User: The target is a DinB superfamily protein from Sphingobacteriaceae, possibly a single domain of it, and the binder is an 86-residue minibinder.

Target sequence: MKDQHNTYIFRHIRTAILAFTEALTLKQLNEIPTGFNNNIIWNLGHLVATDQRILYIRSGLQPPVSSEFIGKYQKGTKPEFLIEEKEAIEIKRLLLWSVDRLEEDYNNKIFVNYEEWTTPYGNTISTFEEALAFLPFHEGLHRGAIIALKRHL

Starting binder: MSFFEASYKGLTGFFYEDDDKYIVYLLLSKDGDPEKPISLERAEYSKEEYEILKKAFKYLKENEEKFKGIPSDNLKEAVEKIKKLQ

Predicted starting complex, target first:
């Protein structure tokens, strides 16, 4: 059960984020309010892209989410086109599917090696378990961004 | 691949398919506020049960004014009551 602790929290954070944004229209999801550099739908995609990079790519593995998706939403990107309904639906599906897939992959013990990296806060993440422990913080950061964005819609 | 979500007064369902698996996440939140989660359950359903529950959530969402509050503070009881609304 200890190895499932972070997926338990991860599921709770993501379902809360999805519920918080459930009533938003596609136009609202795409809105970049004055003073912001991105939108709610980008933040949702970014959560998925980040876990794929930090957990799978840093483990030397091919991520289950496509490289095209990861490249579109990874750190350093921003919304460049309006996201259509089909893609918004897929992003929301991936938010839950990626956690289910992560739990399966973790239980199958595929995360053997980890390429260390340093966060923007100066601390080093050297193991998969440290990366998994870091992600709830990252989820919280982007949840805060989503809350701020929603207030300006 | 499909994804469906619907909320009714603090009970939210997220429905998606993965290969031949039919997955439902059920989130219960206090006072209809997603910032105040009470409980979350994830379950795999048969295709038949999945479609029944999904239709029930669509019905609740479309008929929100007919129902007052959450059917129960217990998620399993709420699900059973929702299935009977058709």
């Amino acid at each position: 059960m200890k190895d499932q602790h972070n997926t338990y929290i991860f599921r709770h954070i993501r379902t809360a984020i999805l519920a918080f944004t459930e009533a938003l229209t596609l136009k609202q999801l795409n809105e970049i309010p004055t003073g912001f550099n991105n939108n709610i739908i980008w933040n949702l995609g970014h959560l998925v892209a980040t876990d794929q990079r930090i957990l799978y790519i840093r483990s030397g593995l091919q991520p289950p989410v496509s490289s095209e998706f990861i490249g579109k939403y990874q750190k350093g990107t921003k919304p460049e086109f309006l996201i259509e309904e089909k893609e918004a639906i897929e992003i929301k599906r991936l938010l839950l599917w990626s956690v289910d897939r992560l739990e399966e992959d973790y239980n199958n013990k595929i995360f053997v090696n980890y390429e260390e990296w340093t966060t923007p806060y100066g601390n080093t993440i050297s193991t998969f378990e440290e990366a998994l422990a870091f992600l709830p913080f990252h989820e919280g950061l982007h949840r805060g961004a989503i809350i701020a964005l929603k207030r300006h819609l | 691949m499909s994804f469906f979500e619907a909320s009714y007064k603090g009970l939210t369902g997220f429905f998606y398919e993965d290969d031949d698996k039919y997955i439902v996440y059920l989130l219960l939140s206090k006072d209809g506020d997603p910032e105040k989660p009470i409980s979350l359950e994830r379950a795999e359903y048969s295709k038949e049960e999945y479609e029944i529950l999904k239709k029930a959530f669509k019905y609740l969402k479309e008929n929100e004014e007919k129902f007052k509050g959450i059917p129960s503070d217990n998620l399993k009881e709420a699900v059973e009551k929702i299935k009977k609304l058709q």

Where does the binder sit?

Advisor: On a helical surface of the target that includes the stretches from Arg11 to Glu22 and from Ile89 to Glu104. The binder faces it with a four-stranded sheet and nearby loops. All structures and binding outcomes here come from computation, not measurement.

User: What does Glu5Tyr + Leu40Lys + Arg42His do to the binder?

Advisor: Predicted binding is far weaker, and the model finds no reliable placement. These strand residues originally supply salt bridges to target Lys92 (Glu5) and Asp100 (Arg42), plus packing against target Arg11, His12 and Thr15 (Leu40). Lysine beside Arg11 may be repelled, but the effects cannot be separated.

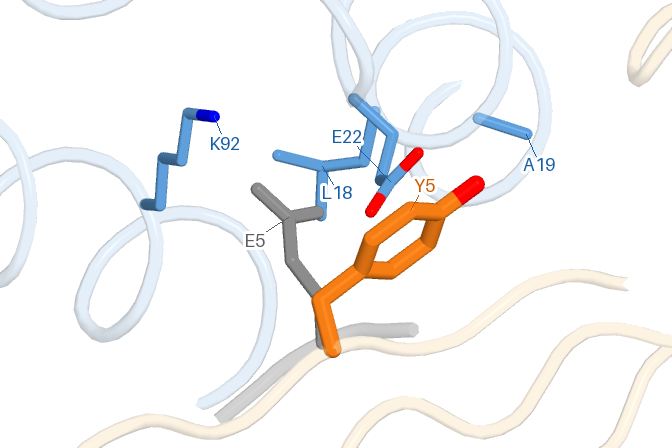
Glu5Tyr laid onto the earlier pose near target Glu22 and Lys92, with the old side chain gray, the new one orange and target residues blue. Dashes in these pictures mark polar contacts in a single prediction; the text follows the consensus of the predictions, so the two can differ.

User: And Leu27Glu + Glu35Asp + Leu40Val?

Advisor: This mutant comes out far behind in the prediction, with no trustworthy pose. Leu27, on the third strand, grazes target Thr15, Ala16 and Ala19, which offer a charge little compensation. The other replacements shorten Leu40 and the loop residue Glu35, which pairs with target Arg143. Any of them could be responsible.

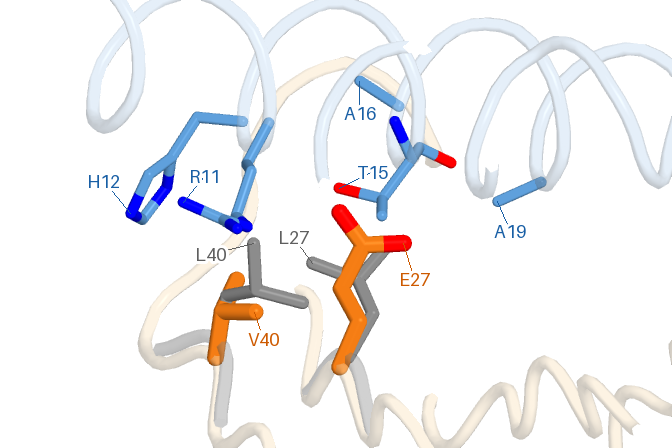
Leu40Val and Leu27Glu laid onto the earlier pose, beside target Arg11, His12, Thr15, Ala16 and Ala19.

User: What about Glu17Phe, on the second strand?

Advisor: It is much less likely to bind, by the model, which cannot place it with confidence. Glu17 only brushes target Arg93, so the contacts do not explain the drop.

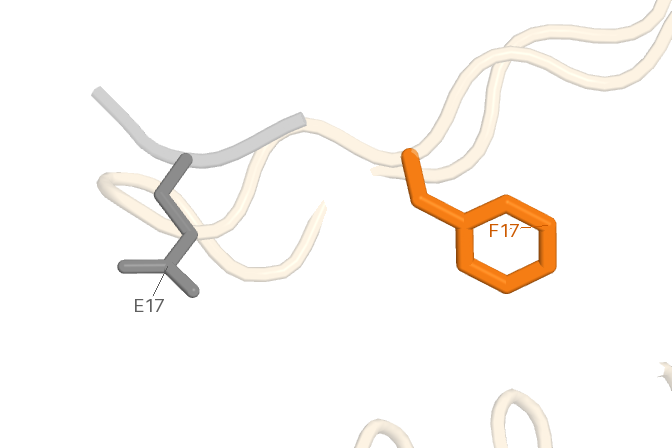
Glu17Phe laid onto the earlier pose, with no target residue close enough to draw.

User: How does Leu40Ile fare, on the fourth strand?

Advisor: The prediction is about level, so the starting binder stays. Isoleucine keeps target His12 and Thr15 but loses Arg11. Binder Leu27 settles against target Thr15, Ala16 and Ala19, while binder Glu35 loses its salt bridge. The gains and losses may cancel.

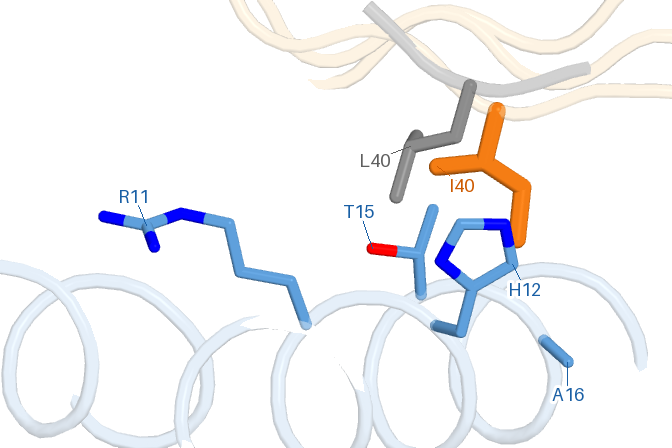
Leu40Ile beside target Arg11, His12, Thr15 and Ala16.

User: And Glu35Arg + Leu40Ile?

Advisor: Predicted binding is far weaker, without a dependable pose. Since Leu40Ile alone is tolerated, suspicion falls on Arg35, which would put a positive charge where glutamate pairs with target Arg143.

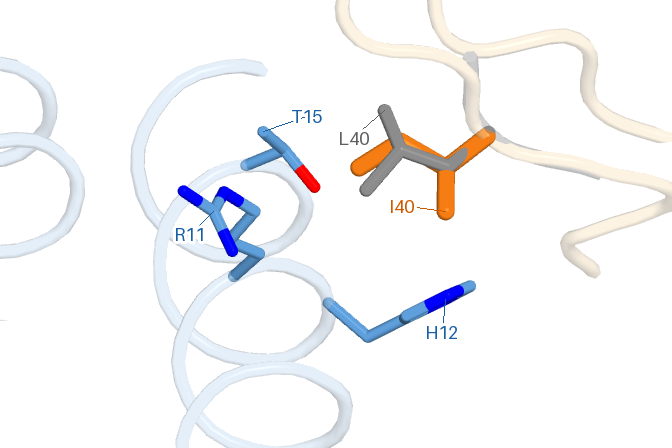
Leu40Ile laid onto the earlier pose, near target Arg11, His12 and Thr15.

User: What happens with Glu5Gln + Ser7Thr, on the first strand?

Advisor: The pair comes out ahead in the prediction and becomes the best design so far. Gln5 gives up the salt bridge to target Lys92, but packs against target Leu18 and Glu22 and hydrogen-bonds to the Leu18 backbone. Where Ser7 hardly reaches Glu22, Thr7 hydrogen-bonds to it, including through backbone. Neutral polar groups plausibly suit this acidic neighbor, though neither replacement is tested alone.

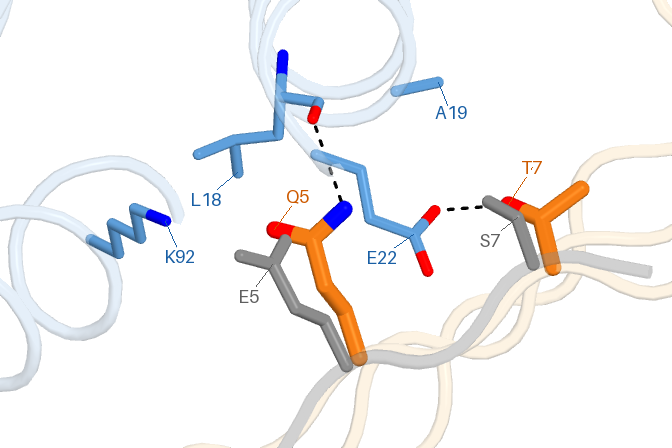
Glu5Gln and Ser7Thr near target Leu18, Ala19, Glu22 and Lys92.

User: Building on that, what does Phe14Tyr do on the second strand?

Advisor: Predicted binding is essentially unchanged, and Phe14 stays. Either ring rests on target Thr15, Leu18 and Leu96. The added hydroxyl bonds to the Thr15 backbone, perhaps only repaying the cost of taking it out of water.

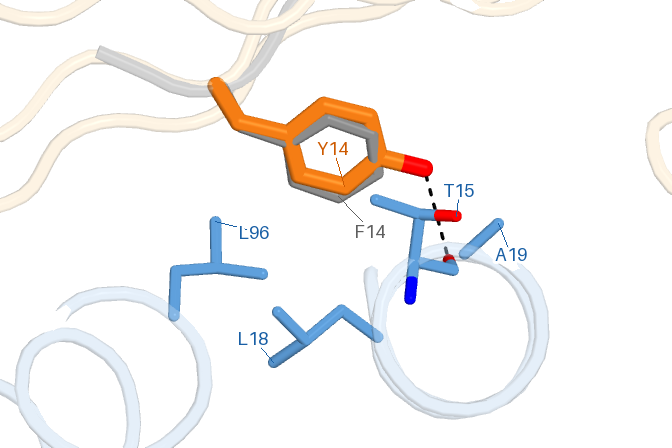
Phe14Tyr among target Thr15, Leu18, Ala19 and Leu96.

User: And Ser2Asn + Phe3Trp + Phe14Trp?

Advisor: The mutant is about as likely to bind, by the model, and is not kept. In the opening loop, position 2 still just grazes target Arg93, while Trp3 extends its packing from target Lys92 and Arg93 to Ile89 and Leu96. Trp14 adds target Ala19. However, binder Gln5 loses target Leu18 and binder Thr7 loses its backbone bond to Glu22, which may offset the larger rings.

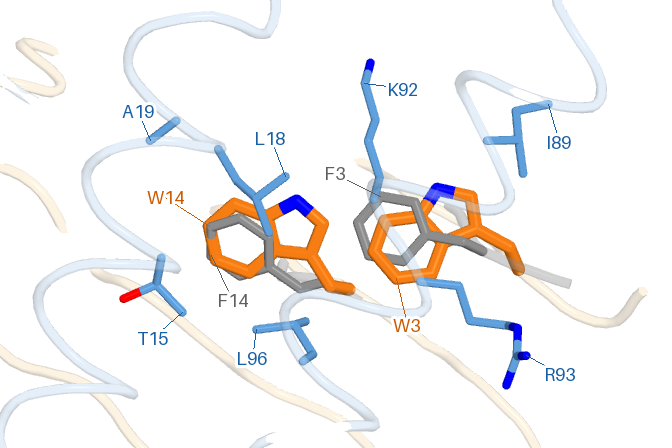
Phe3Trp and Phe14Trp with target Thr15, Leu18, Ala19, Ile89, Lys92, Arg93 and Leu96.

User: What about Ala6Val + Arg42Thr?

Advisor: It falls far behind in the prediction, and its placement is uncertain. Ala6, on the first strand, scarcely meets target Glu22. Threonine cannot reproduce the Arg42 salt bridge to target Asp100, a plausible cause, although valine may contribute.

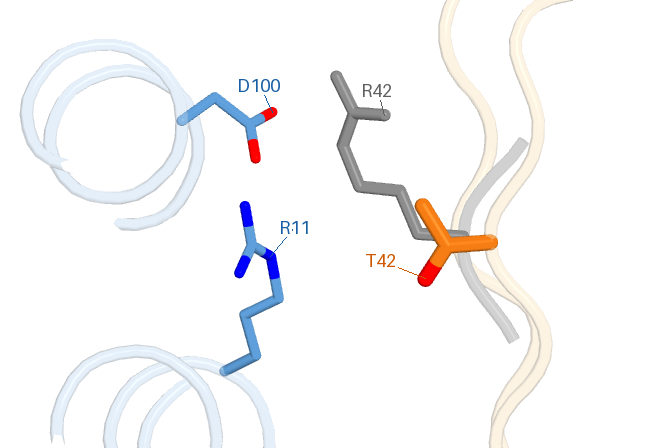
Arg42Thr laid onto the earlier pose, near target Arg11 and Asp100.

User: How does Gln5Phe + Arg42Lys compare?

Advisor: Predicted binding is weaker. Phe5 still lies against target Leu18 and Glu22, but its ring cannot make glutamine's hydrogen bond to the Leu18 backbone. Lys42 keeps the salt bridge to target Asp100 and adds one to Glu103, and binder Phe3 gains target Leu96. The missing hydrogen bond may matter more, but lysine is not cleared.

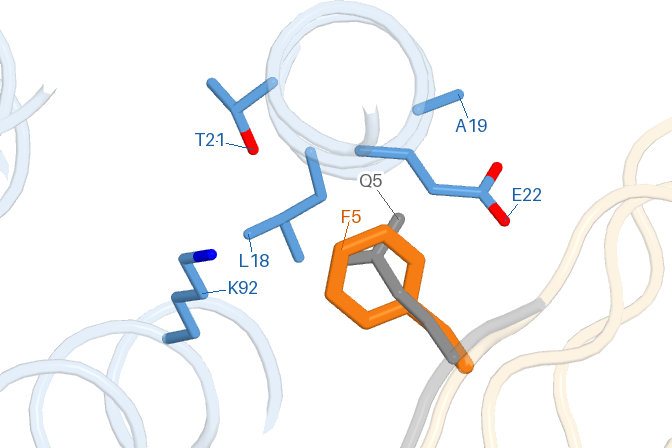
Gln5Phe near target Leu18, Ala19, Thr21, Glu22 and Lys92.

User: What does Pro34Leu do, in the loop between the third and fourth strands?

Advisor: It is more likely to bind, by the model, and is carried forward. Proline packs against target Ala19 and Phe20, whereas leucine only skims Ala19 and Glu22, so direct contacts do not account for the gain. Removing proline's backbone constraint might let the loop sit better.

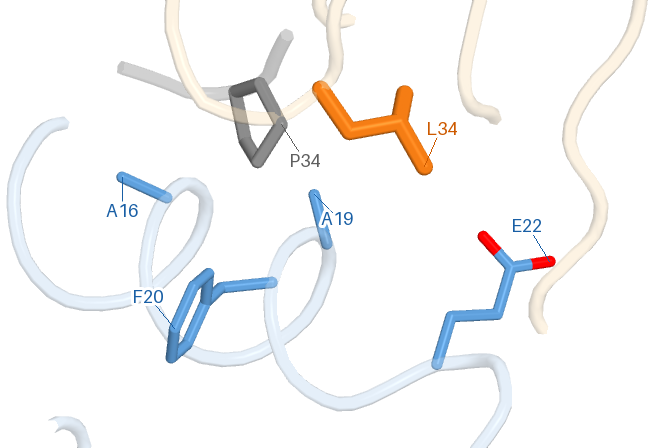
Pro34Leu near target Ala16, Ala19, Phe20 and Glu22.

User: And next door, Glu35His?

Advisor: This one comes out far behind in the prediction. In the best design so far, Glu35 rests on target Phe20, but histidine makes no lasting contact. The binder shifts, and its Glu17 loses a backbone hydrogen bond to target Arg93.

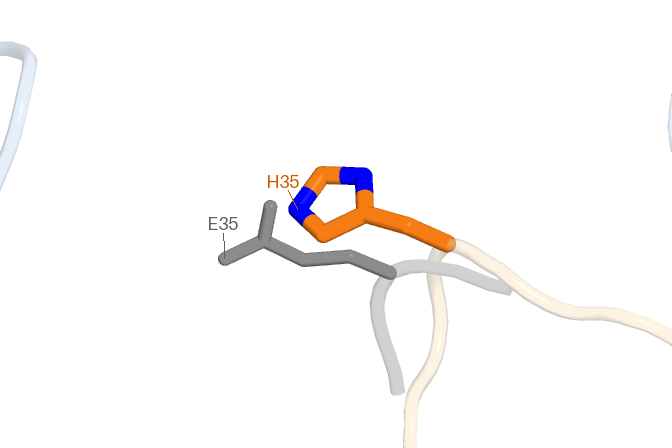
Glu35His with the old binder laid onto the new pose, and no target residue close enough to draw.

User: What about Asp18Tyr + Glu35His + Lys81Ile?

Advisor: Predicted binding is stronger, and all three replacements are kept. On the second strand, binder Asp18 packs against and hydrogen-bonds to target Trp97. Tyr18 spreads across target Trp97, Asp100, Arg101 and Glu104, hydrogen-bonding to Glu104. His35 now packs on target Phe20 and bonds to Lys150, and binder Leu34 also meets Phe20. Some contacts go, including binder Tyr16 with target Arg93 and the bond from binder Tyr25 to target Asp100.

Position 81, on the second helix, has no steady contact either way. Because Glu35His alone fares badly, Tyr18 is the likeliest driver, trading an acid near an acidic patch for a broad ring, but no mutant isolates it.

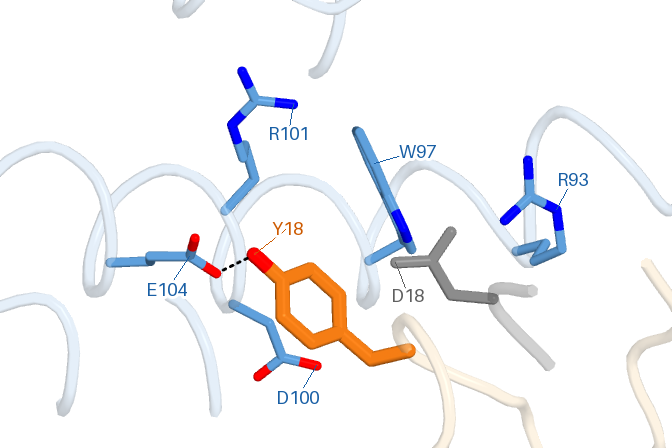
Asp18Tyr with target Arg93, Trp97, Asp100, Arg101 and Glu104.

User: From there, what does Tyr16Ala do on the same strand?

Advisor: The mutant is far less likely to bind, by the model, and has no convincing pose. Tyr16 covers target Leu96, Trp97 and Asp100 and hydrogen-bonds to Asp100. A methyl group can replace neither ring nor hydroxyl, which suggests this tyrosine is an anchor.

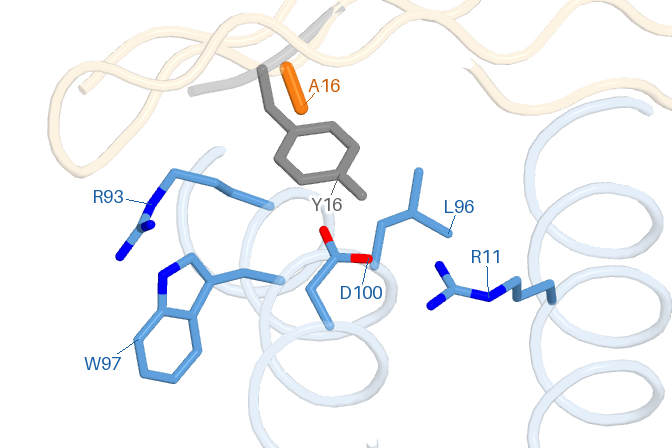
Tyr16Ala laid onto the earlier pose, near target Leu96, Trp97 and Asp100.

User: And Phe14Ser + Leu40Ile?

Advisor: Predicted binding is much weaker. Phe14 fills the patch formed by target Thr15, Leu18, Ala19 and Leu96, while serine merely brushes Leu96. Ile40 again loses target Arg11, and hydrogen bonds to target Glu22 and Lys150 disappear. Leu40Ile is neutral in the starting binder, so losing the ring is the likelier cause.

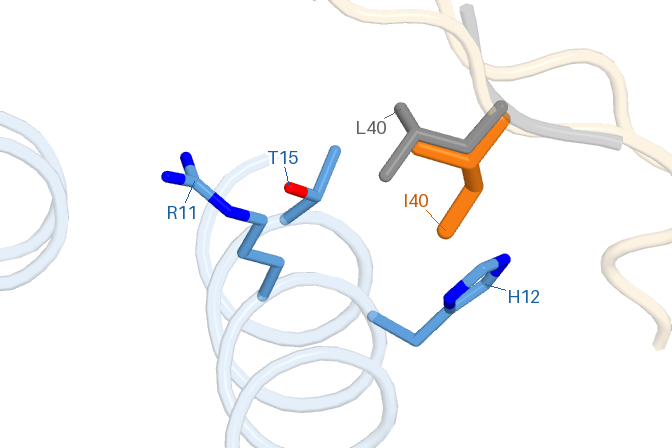
Leu40Ile next to target Arg11, His12 and Thr15.

User: How about Leu40Tyr + Arg42Lys?

Advisor: The prediction puts it far behind. Tyr40 touches target Arg11 but gives up His12 and Thr15. Lys42 keeps the salt bridge to target Asp100 but loses arginine's packing on Arg11. Binder Tyr16 and Tyr18 gain target Arg93, yet hydrogen bonds to target Glu22 are lost. The bulky ring may tilt the sheet, though lysine could share the blame.

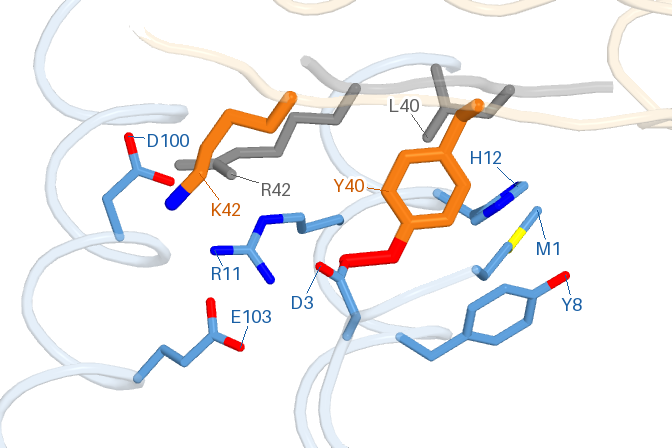
Leu40Tyr and Arg42Lys near target Arg11, His12, Asp100 and Glu103.

User: What happens with Glu17Asp + Ile23Leu?

Advisor: It is much less likely to bind, by the model, and adopts a different pose. Glu17 grazes target Arg93 and Trp97, whereas Asp17 has no steady partner. On the third strand, Ile23 grazes target Asp100, and Leu23 grazes target Ile9 instead. Such light contacts explain little, but both new residues favor strands less and might disturb the sheet.

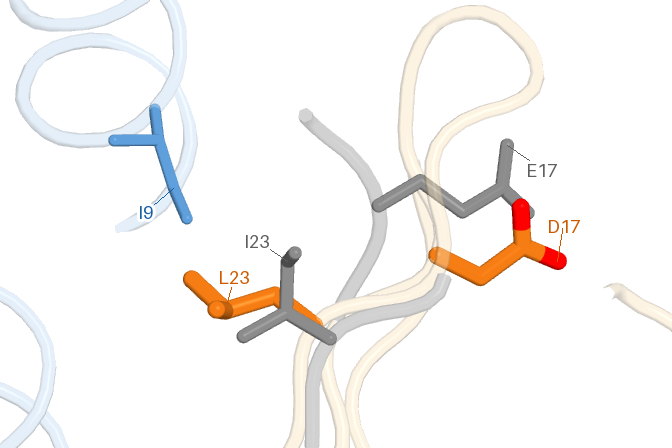
Glu17Asp and Ile23Leu with the old binder laid onto the new pose, near target Ile9.

User: And Met1Leu + Ala6Arg + Tyr18Arg?

Advisor: Predicted binding is far weaker, with no reliable placement. Met1 ordinarily leans on target Arg93, and Ala6 lies at the fringe of target Glu22. Arg18 removes the ring spanning target Trp97 to Glu104 and could bring like charge near target Arg101. That is a reasonable suspect, but the other replacements may contribute.

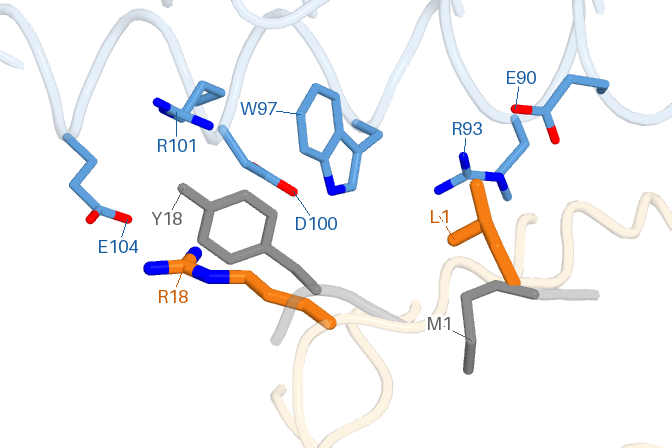
Tyr18Arg and Met1Leu laid onto the earlier pose, near target Arg93, Trp97, Arg101 and Glu104.

User: What does Phe3Glu do?

Advisor: It comes out far behind in the prediction. Like phenylalanine, glutamate lies against target Lys92 and Arg93, but it forms no salt bridge, and binder Gln5 loses its hydrogen bond to target Glu22. This spot seems to reward a ring against the long carbon stems of those side chains more than an opposite charge.

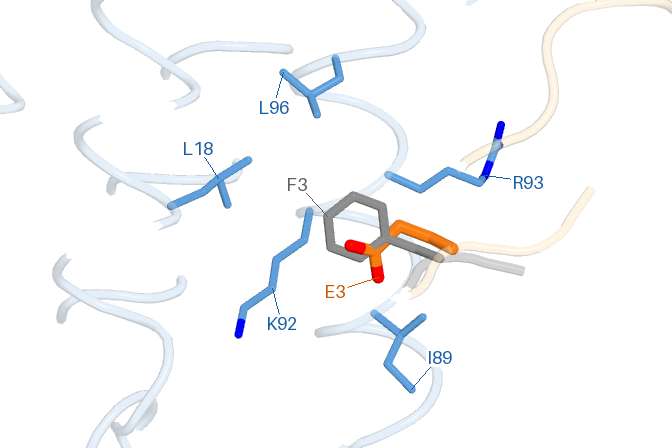
Phe3Glu with target Leu18, Ile89, Lys92, Arg93 and Leu96.

User: Which design is best overall?

Advisor: The one carrying Glu5Gln + Ser7Thr + Asp18Tyr + Pro34Leu + Glu35His + Lys81Ile. Its predicted binding is far stronger than the starting binder's, and its interface is modelled with confidence.

Final binder: MSFFQATYKGLTGFFYEYDDKYIVYLLLSKDGDLHKPISLERAEYSKEEYEILKKAFKYLKENEEKFKGIPSDNLKEAVEIIKKLQ

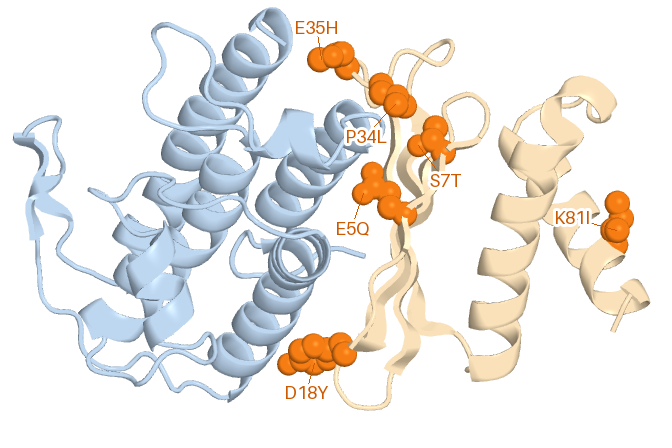
The whole final complex, with the target pale blue, the binder pale orange and side chains that differ from the start as orange spheres.

User: So what does this target want from a binder?

Advisor: The predictions favor a sheet carrying aromatic side chains. Binder position 14 suits a ring over target Thr15, Leu18 and Leu96, with phenylalanine and tyrosine about equal. Tyr16 covers target Leu96 and Trp97 and bonds to Asp100, Tyr18 appears to extend that surface to target Glu104, and a ring at position 3 rests on target Lys92 and Arg93. Binder Tyr25, never varied, packs on target Arg11, Thr15 and Leu96.

Around the rings, the predictions favor neutral hydrogen-bonding residues, Gln5 and Thr7, facing target Glu22. They also favor leucine or isoleucine at position 40 against target His12 and Thr15, Arg42 paired with target Asp100, and leucine over proline at position 34. His35 is favored only in the company of Tyr18 and Ile81.

The changes to avoid, by the model, are shrinking the rings at 14 and 16, putting an acid at 3 and probably putting arginine at 35. Positions 17 and 42 also call for caution, since every mutant that alters either comes out behind in the prediction, though usually alongside other replacements.